Substitutions in a minibinder against adenylyl-sulfate kinase

The target was adenylyl-sulfate kinase from an Oceanospirillaceae bacterium: MQPLPAVYIVISGLPASGKSSLASQLQASLGLPLLDKDTILEPLNVAFRATNAEQRRHVSSSADQVFVAVAKQLGMGVLCTFWNHPASTTTPGTDTQWLRTSAAQIIEVYCHCPAETAFERIQIRQQKQGSQDSNRANLGYDLLSEYKIEASLGPVNIGKVITVKTDQPIKIEVLTQQIVDLIDIKESIL

The starting design was a 65-residue, three-helix minibinder: MSEEQKKGIEKVQKGLEKIPKESKDPEEFVEAVAKKLVEGYQNAPPEDREIGKILVDFLQELAKQ

The two are predicted to dock like this:
Amino acid sequence: MQPLPAVYIVISGLPASGKSSLASQLQASLGLPLLDKDTILEPLNVAFRATNAEQRRHVSSSADQVFVAVAKQLGMGVLCTFWNHPASTTTPGTDTQWLRTSAAQIIEVYCHCPAETAFERIQIRQQKQGSQDSNRANLGYDLLSEYKIEASLGPVNIGKVITVKTDQPIKIEVLTQQIVDLIDIKESIL
Amino acid sequence: MSEEQKKGIEKVQKGLEKIPKESKDPEEFVEAVAKKLVEGYQNAPPEDREIGKILVDFLQELAKQ
């Protein structure tokens, strides 16, 4: 495979929609750096002893800042987080403005998963984590309604969009070729 | 995260409590972490190029100060 140009592959979709699994497969098939906010957030939560919602929100903001700073310095990569949709009225995710003003090519891969499926997955995850994540369990009170709202908004529309049904088996080779076909490789190589 | 990684992070917490208060601007902390992650990524062999592991290693290194 020819070297890829400077490109961001933005992985979007609901929490527990399969984003991280897809991002890992695309990292392997595209040979790009992988930035997954969860892998930044959890070590920081432990390091700062974030045990309540306020502390976790503060750490999450710092994790967003680290995520963005690393992505900018690398200039390329597979970017996996819960993005803040411009039409969302909640305070959910990672800011998109720095990508919208970036000169890099952007391909969005939107993980389409029914809101109910994603909600069930996050509830199962929280049950397995037990009382250590009681603040996360309490977040599920209106979570299904929030998931339905966010699902209705769809992709964040930050570049060319490929929709992937992550409630079905994914053919990574086909998806990889779709991504490569959208990247302007010939101009970048010349 | 593994139990071994959790123990390493707890040691980082103790190290972070030793950092002088007057020296820490939140923006400077973010930039320092980001620089270490990028340097770690660029210098690591392909099999070790995981940003999360590089972060854990950096935090553990910081805890030793």
């Amino acid at each position: 495979m020819q070297p890829l140009p400077a490109v961001y592959i933005v992985i979007s979709g609901l929490p527990a929609s399969g984003k991280s699994s897809l991002a890992s497969q695309l990292q392997a098939s595209l040979g790009l750096p992988l930035l997954d906010k969860d892998t930044i957030l959890e070590p920081l939560n432990v390091a700062f002893r974030a045990t309540n919602a306020e502390q976790r929100r503060h750490v999450s903001s710092s994790a967003d800042q680290v995520f963005v700073a690393v992505a900018k310095q690398l200039g390329m990569g597979v970017l996996c987080t819960f993005w803040n949709h411009p039409a969302s009225t909640t305070t959910p995710g990672t800011d998109t403005q720095w990508l919208r003003t970036s000169a890099a090519q952007i391909i969005e891969v939107y993980c389409h998963c029914p809101a109910e499926t994603a909600f069930e997955r996050i509830q199962i995850r929280q049950q397995k984590q037990g009382s250590q994540d009681s603040n996360r369990a309490n977040l599920g009170y209106d979570l299904l309604s929030e998931y339905k709202i966010e699902a209705s908004l769809g992709p964040v529309n930050i570049g060319k969009v490929i929709t992937v049904k992550t409630d079905q088996p994914i053919k990574i080779e086909v998806l990889t070729q779709q991504i490569v076909d959208l990247i302007d490789i010939k101009e970048s190589i010349l | 995260m593994s139990e071994e990684q959790k123990k390493g992070i707890e040691k980082v917490q103790k190290g972070l409590e030793k950092i002088p208060k007057e020296s820490k601007d939140p923006e400077e902390f973010v930039e320092a972490v980001a620089k270490k992650l990028v340097e770690g990524y660029q210098n690591a062999p392909p099999e070790d190029r995981e940003i999360g592991k590089i972060l854990v290693d950096f935090l553990q290194e910081l805890a030793k100060q």

The site was largely helical and hydrophobic. Binder helix 1 lay against target Val46, Ala47, Phe48 and Arg49, helix 2 against target Val66, Ala69, Val70, Leu74 and Pro33, and helix 3 against target Leu35, Ile40 and Pro43. All structures and binding effects described here were computed, and none has been checked by experiment. Each mutant was made from, and compared with, the best design so far.

The predicted effect of V38I/Y41L was strongly negative. In binder helix 2, Val38 had packed against target Val70, Gln73 and Leu74, and Tyr41 against target Pro33 and Leu74. Ile38 lost Leu74, while Leu41 lost Pro33 and only grazed Leu74. Leucine may lack the reach of an aromatic ring, though either substitution could have been responsible.

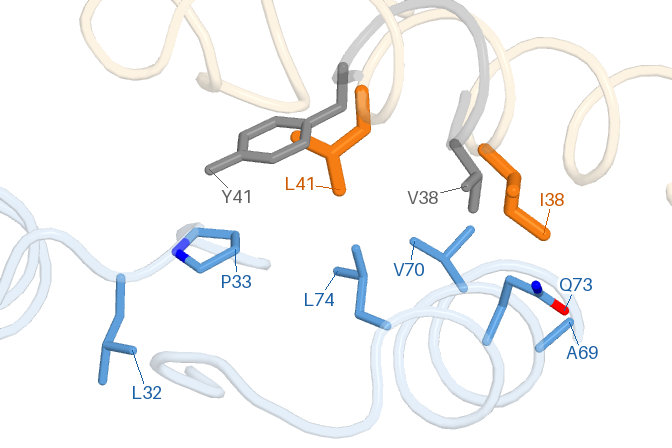
V38I/Y41L near target Pro33, Val70, Gln73 and Leu74, with old side chains gray, new ones orange and target residues blue. Only one of the repeated predictions is pictured each time, with dashes for its possible hydrogen bonds; the text counts only contacts that most of the models share.

K11N/Q13R/A63G also had a strongly negative predicted effect. Gln13, in binder helix 1, had hydrogen-bonded to the backbone of target Ala47. Arg13 gave up that bond and brought a positive charge beside target Arg49, suggesting repulsion. Binder positions 11 and 63 made no lasting contact, although glycine can destabilize a helix.

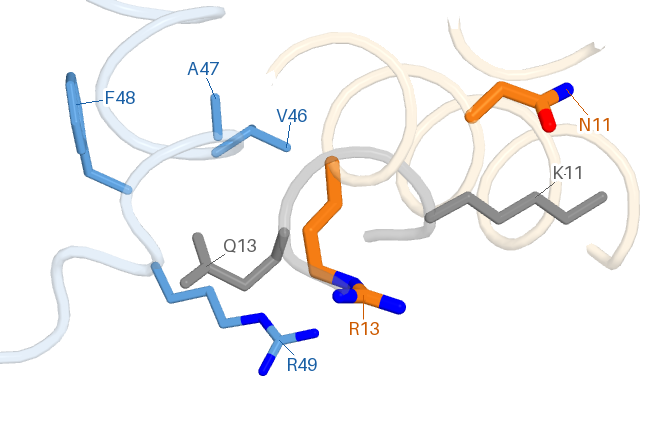
Q13R and K11N, with target Val46, Ala47, Phe48 and Arg49.

For R49F, the predicted effect was large and negative. The binder's own Arg49, in the loop before helix 3, had only brushed target Gln27, yet with phenylalanine there the complex could not be modeled reliably. So faint a contact does not explain the loss.

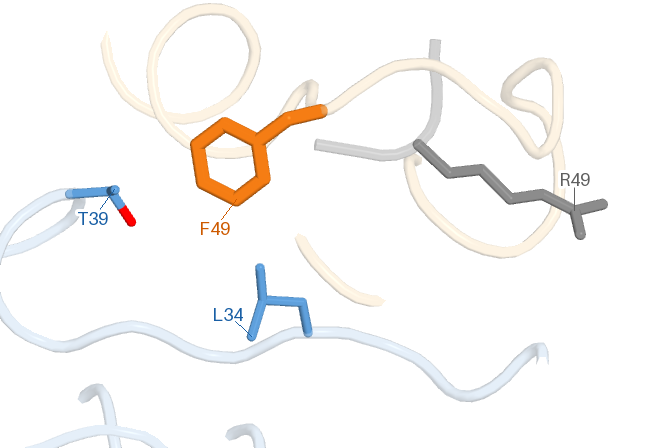
R49F overlaid on the earlier design's pose, near target Leu34 and Thr39.

L16V/E17R/V38A was strongly negative in the prediction and yielded no dependable binding position. Binder Leu16 had packed against target Ala47 and Phe48, binder Glu17 had formed a salt bridge with target Arg49, and binder Val38 had covered target Val70 and Leu74. Shrinking the hydrophobic side chains and reversing the charge could each have hurt.

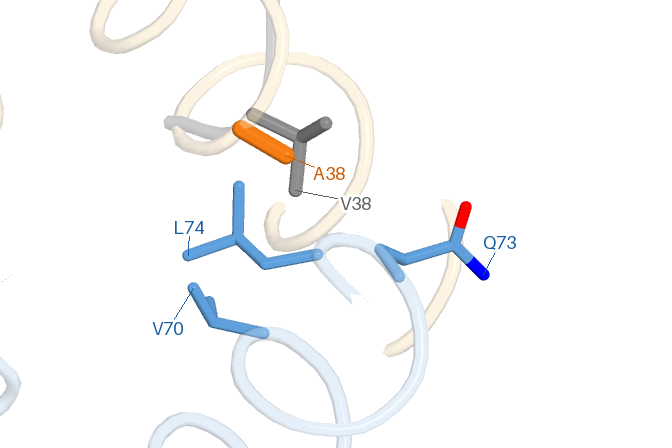
V38A beside target Val70, Gln73 and Leu74.

P26E had a positive predicted effect and became the best design so far. In binder helix 2, Pro26 had made no stable contact, whereas Glu26 hydrogen-bonded to target Ser62, whose hydroxyl is a natural partner for a carboxylate. The binder's loop also engaged: its Arg49 formed a backbone hydrogen bond with target Leu34, and its Glu50 bonded to target Thr39. Those loop contacts had appeared in K11N/Q13R/A63G too, so they did not guarantee a gain.

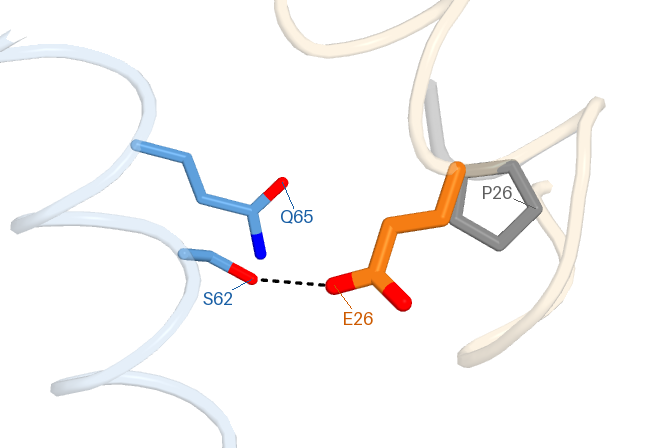
P26E beside target Ser62 and Gln65.

With K21N/A34L/Y41R, the predicted effect was sharply negative, and the binder's placement became uncertain. Binder Lys21 had made no regular contact, but binder Ala34 had sat against target Ala69, where leucine may have been too bulky. Arginine at binder position 41 would also put a charge on the hydrophobic surface of target Pro33 and Leu74.

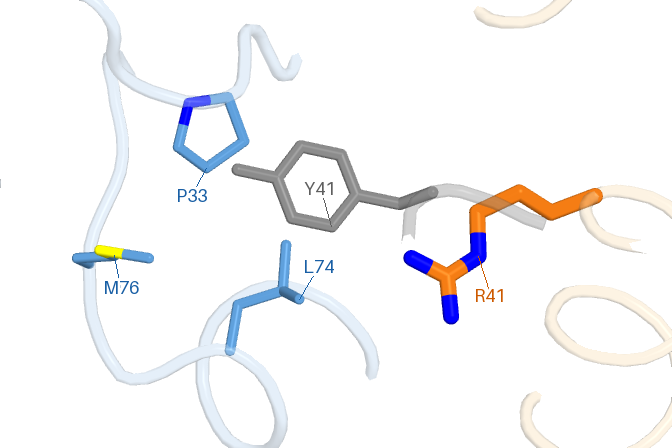
Y41R overlaid on the earlier design's pose, near target Pro33, Leu74 and Met76.

R49E was about neutral in the prediction and was not kept. The binder shifted, and its loop lost the bonds to target Leu34 and Thr39, while binder Phe29 and Leu37 gained packing on target Leu44 and Ile40, respectively. These changes may have offset each other. Binder position 49 apparently did not need a positive charge.

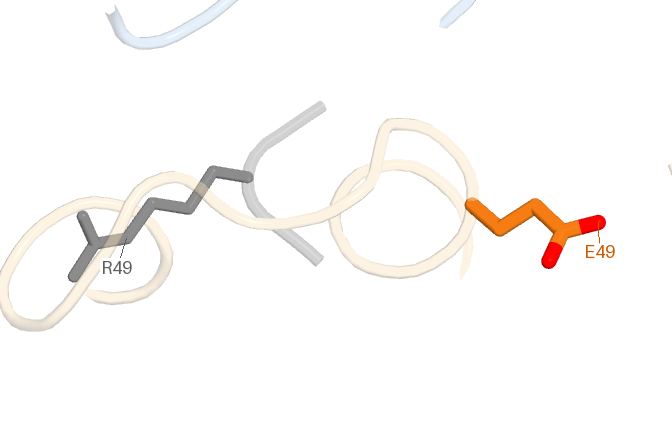
R49E with the old binder overlaid on the new pose and no target residue near enough to draw.

The predicted effect of E10G/L59T was negative. Gly10, in binder helix 1, lost the backbone hydrogen bond that Glu10 had made with target Arg49. In binder helix 3, the smaller, more polar Thr59 lost the packing of Leu59 on target Pro43. Binder Glu50 also came close to the like-charged target Asp36. Any of these could have contributed.

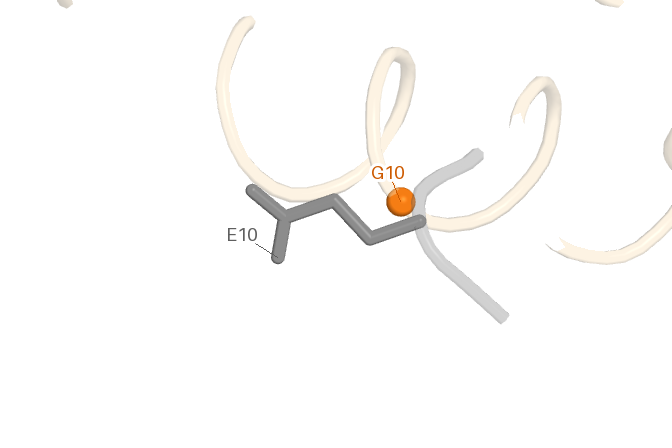
E10G with the old binder overlaid on the new pose and no target residue within drawing range.

E10L made little predicted difference and was set aside. Binder Leu10 kept the backbone bond to target Arg49 and added packing against that residue and target Val46, but the extra contact brought no clear benefit.

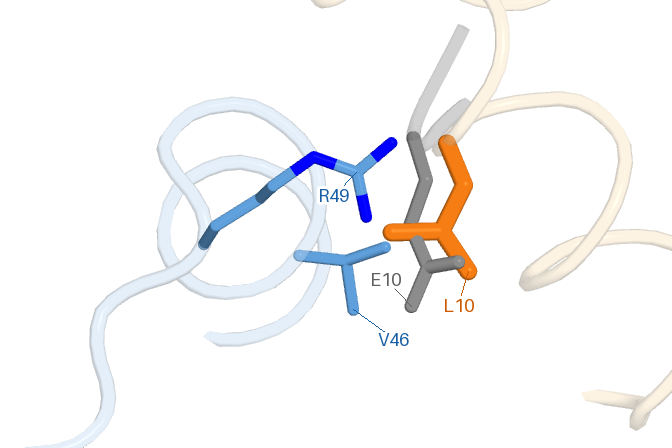
E10L beside target Val46 and Arg49.

E10D likewise came out roughly neutral and was not adopted. Binder Asp10 only skimmed target Val46 and Arg49, and the loop bonds to target Leu34 and Thr39 disappeared, while binder Phe29 gained target Leu44. Binder position 10 thus seemed tolerant of both acidic and hydrophobic side chains.

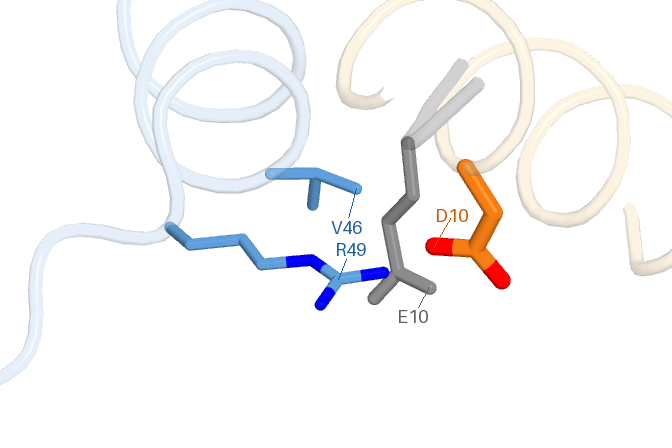
E10D beside target Val46 and Arg49.

For E17D/P20Q the predicted effect was positive, and both substitutions in binder helix 1 were carried forward. Glu17 had by then lost its salt bridge to target Arg49, and the shorter Asp17 restored it. Position 20 made no consistent contact before or after, though replacing proline may have steadied the helix. Binder Glu31 also gained a hydrogen bond to target Gln73. The credit could not be divided between the substitutions.

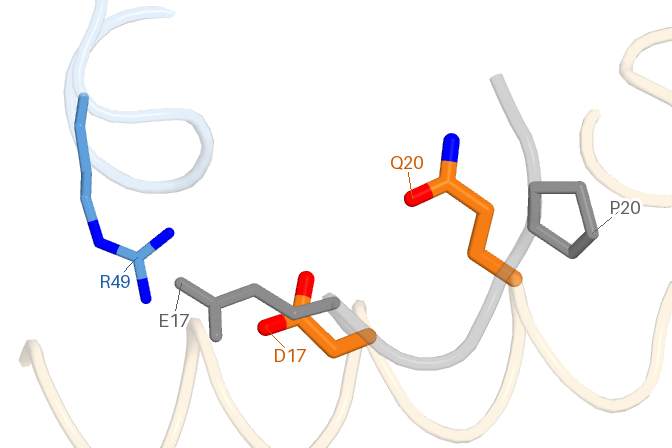
E17D and P20Q with target Arg49, the old binder overlaid on the new pose.

Q13W/D17T/A34S produced a negative predicted effect. Binder Trp13 packed on target Ala47 but lost the hydrogen bond from Gln13 to target Arg49, and uncharged Thr17 could not keep the salt bridge. Binder Ser34 made only glancing contacts where alanine had packed on target Ala69. Losing the polar partners of target Arg49 was a plausible cause.

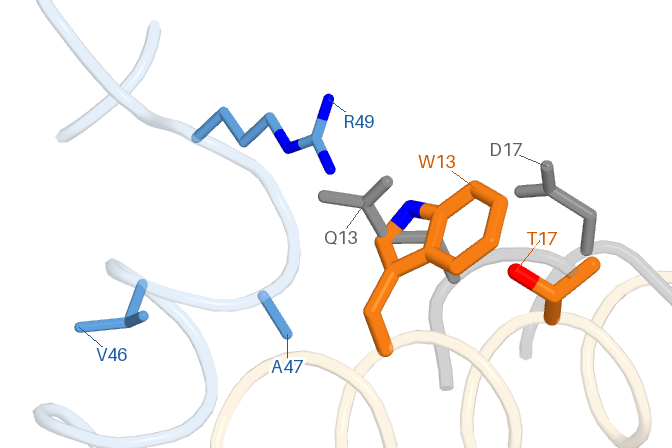
Q13W and D17T near target Val46, Ala47 and Arg49.

Y41F, on its own, had a positive predicted effect and became the best design so far. Binder Phe41 retained target Pro33 and Leu74 and added target Leu35 and Val70. Removing the hydroxyl probably let the ring settle more fully into this hydrophobic patch. The backbones of binder Arg49 and Gly52 also gained hydrogen bonds to target Gln27 and Thr39, respectively.

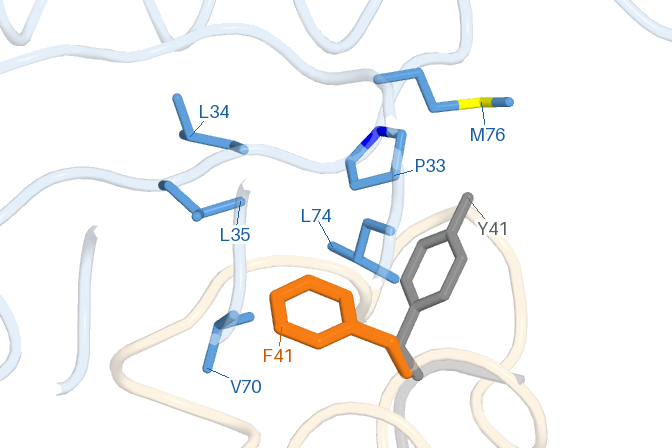
Y41F among target Pro33, Leu35, Val70 and Leu74.

Q13R/F41Y/Q42K had a markedly negative predicted effect. Back as tyrosine, binder residue 41 lost target Leu35 and Val70 while picking up target Met76, and the new backbone bonds to target Gln27 and Thr39 vanished. Binder Arg13 again placed like charge beside target Arg49, and binder Lys42 made no persistent contact. Both the reversion and the repulsion probably counted.

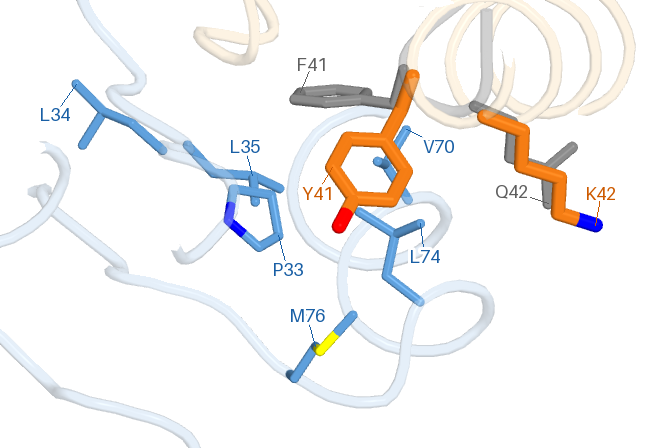
F41Y and Q42K, with target Pro33, Leu35, Val70, Leu74 and Met76.

The prediction for V30N/R49K/I51Y was strongly negative, with no trustworthy model of the complex. Binder Val30 had packed on target Gln65 and Val66, and Ile51, in binder helix 3, on target Leu35, Asp36, Ile40 and Val70. Asparagine may have been too polar and tyrosine too large for those places. Lysine kept the charge at binder position 49, but its effect was not isolated.

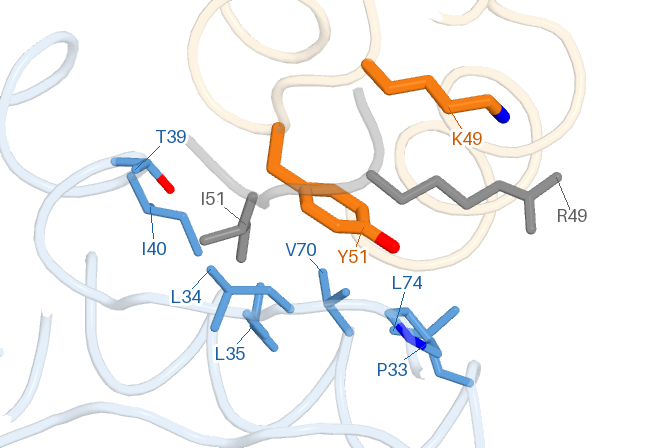
I51Y and R49K, with target Leu34, Leu35, Thr39, Ile40 and Val70.

The predicted effect of L16M/V30A/I51L was positive, and all three were kept. Binder Met16 still packed on target Phe48, and binder Ala30 on target Gln65 and Val66. Binder Leu51 held the backbone bond to target Leu34 and the hydrophobic packing, but no longer touched the charged target Asp36. Binder Val12 and Gln13 gained packing on target Ala47. A subtly better fit was possible, though the contacts singled out no substitution.

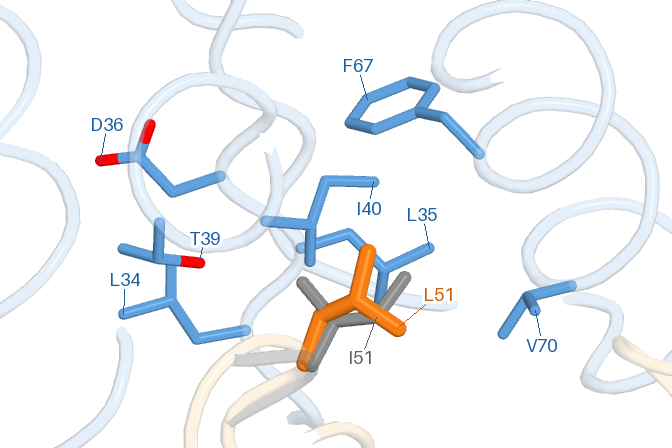
I51L among target Leu34, Leu35, Asp36, Ile40 and Val70.

Q13Y/K35N left the prediction essentially unchanged and was not retained. Binder Tyr13 traded glutamine's hydrogen bonds to target Val46 and Arg49 for packing on target Phe48 and Arg49. In binder helix 2, Asn35 hydrogen-bonded to target Gln73, which Lys35 had scarcely reached. Gains and losses may have balanced.

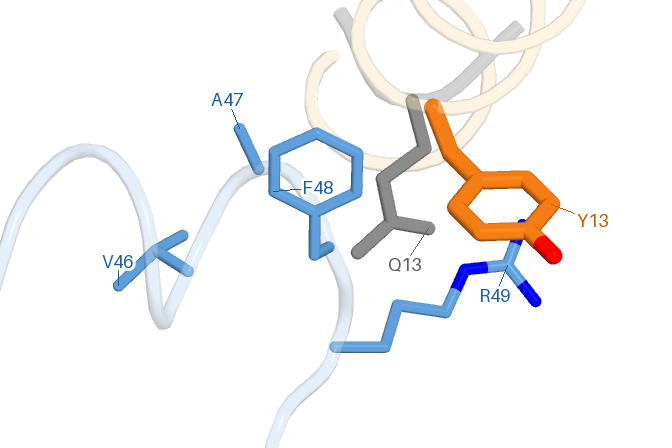
Q13Y near target Val46, Ala47, Phe48 and Arg49.

The best design overall carried L16M/E17D/P20Q/P26E/V30A/Y41F/I51L. It had a confidently modeled interface and was predicted to bind far better than the starting design: MSEEQKKGIEKVQKGMDKIQKESKDEEEFAEAVAKKLVEGFQNAPPEDRELGKILVDFLQELAKQ

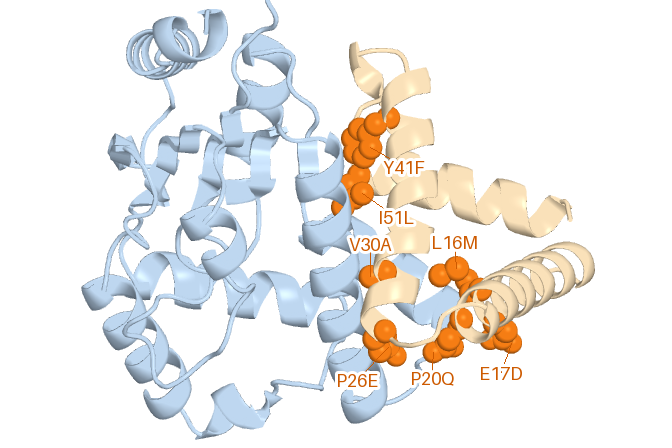
The final complex, with the target pale blue, the binder pale orange and side chains that differ from the start as orange spheres.

Against this target, the predictions favored a closely fitted hydrophobic core. Its best-supported feature was binder Phe41 against target Pro33, Leu35, Val70 and Leu74. Around it, the binder used small side chains at 30 and 34, valine at 38, and aliphatic residues at 37, 51, 55 and 59, with Met16 and Phe29 on target Phe48. Backbone hydrogen bonds from binder residues 49, 51 and 52 held the edge at target Leu34 and Thr39. Facing target Arg49, the models favored aspartate at binder position 17 and an uncharged residue, glutamine or possibly tyrosine, at 13. Glutamate at binder position 26 also helped, although its bond to target Ser62 was not evident in the final interface.

The predictions argued against phenylalanine at binder position 49. Less certainly, because these came in combined mutants, they disfavored positive charges facing target Arg49, loss of the ring at binder position 41, bulky residues at 34 or 51, and polar residues at 30, 34 or 59.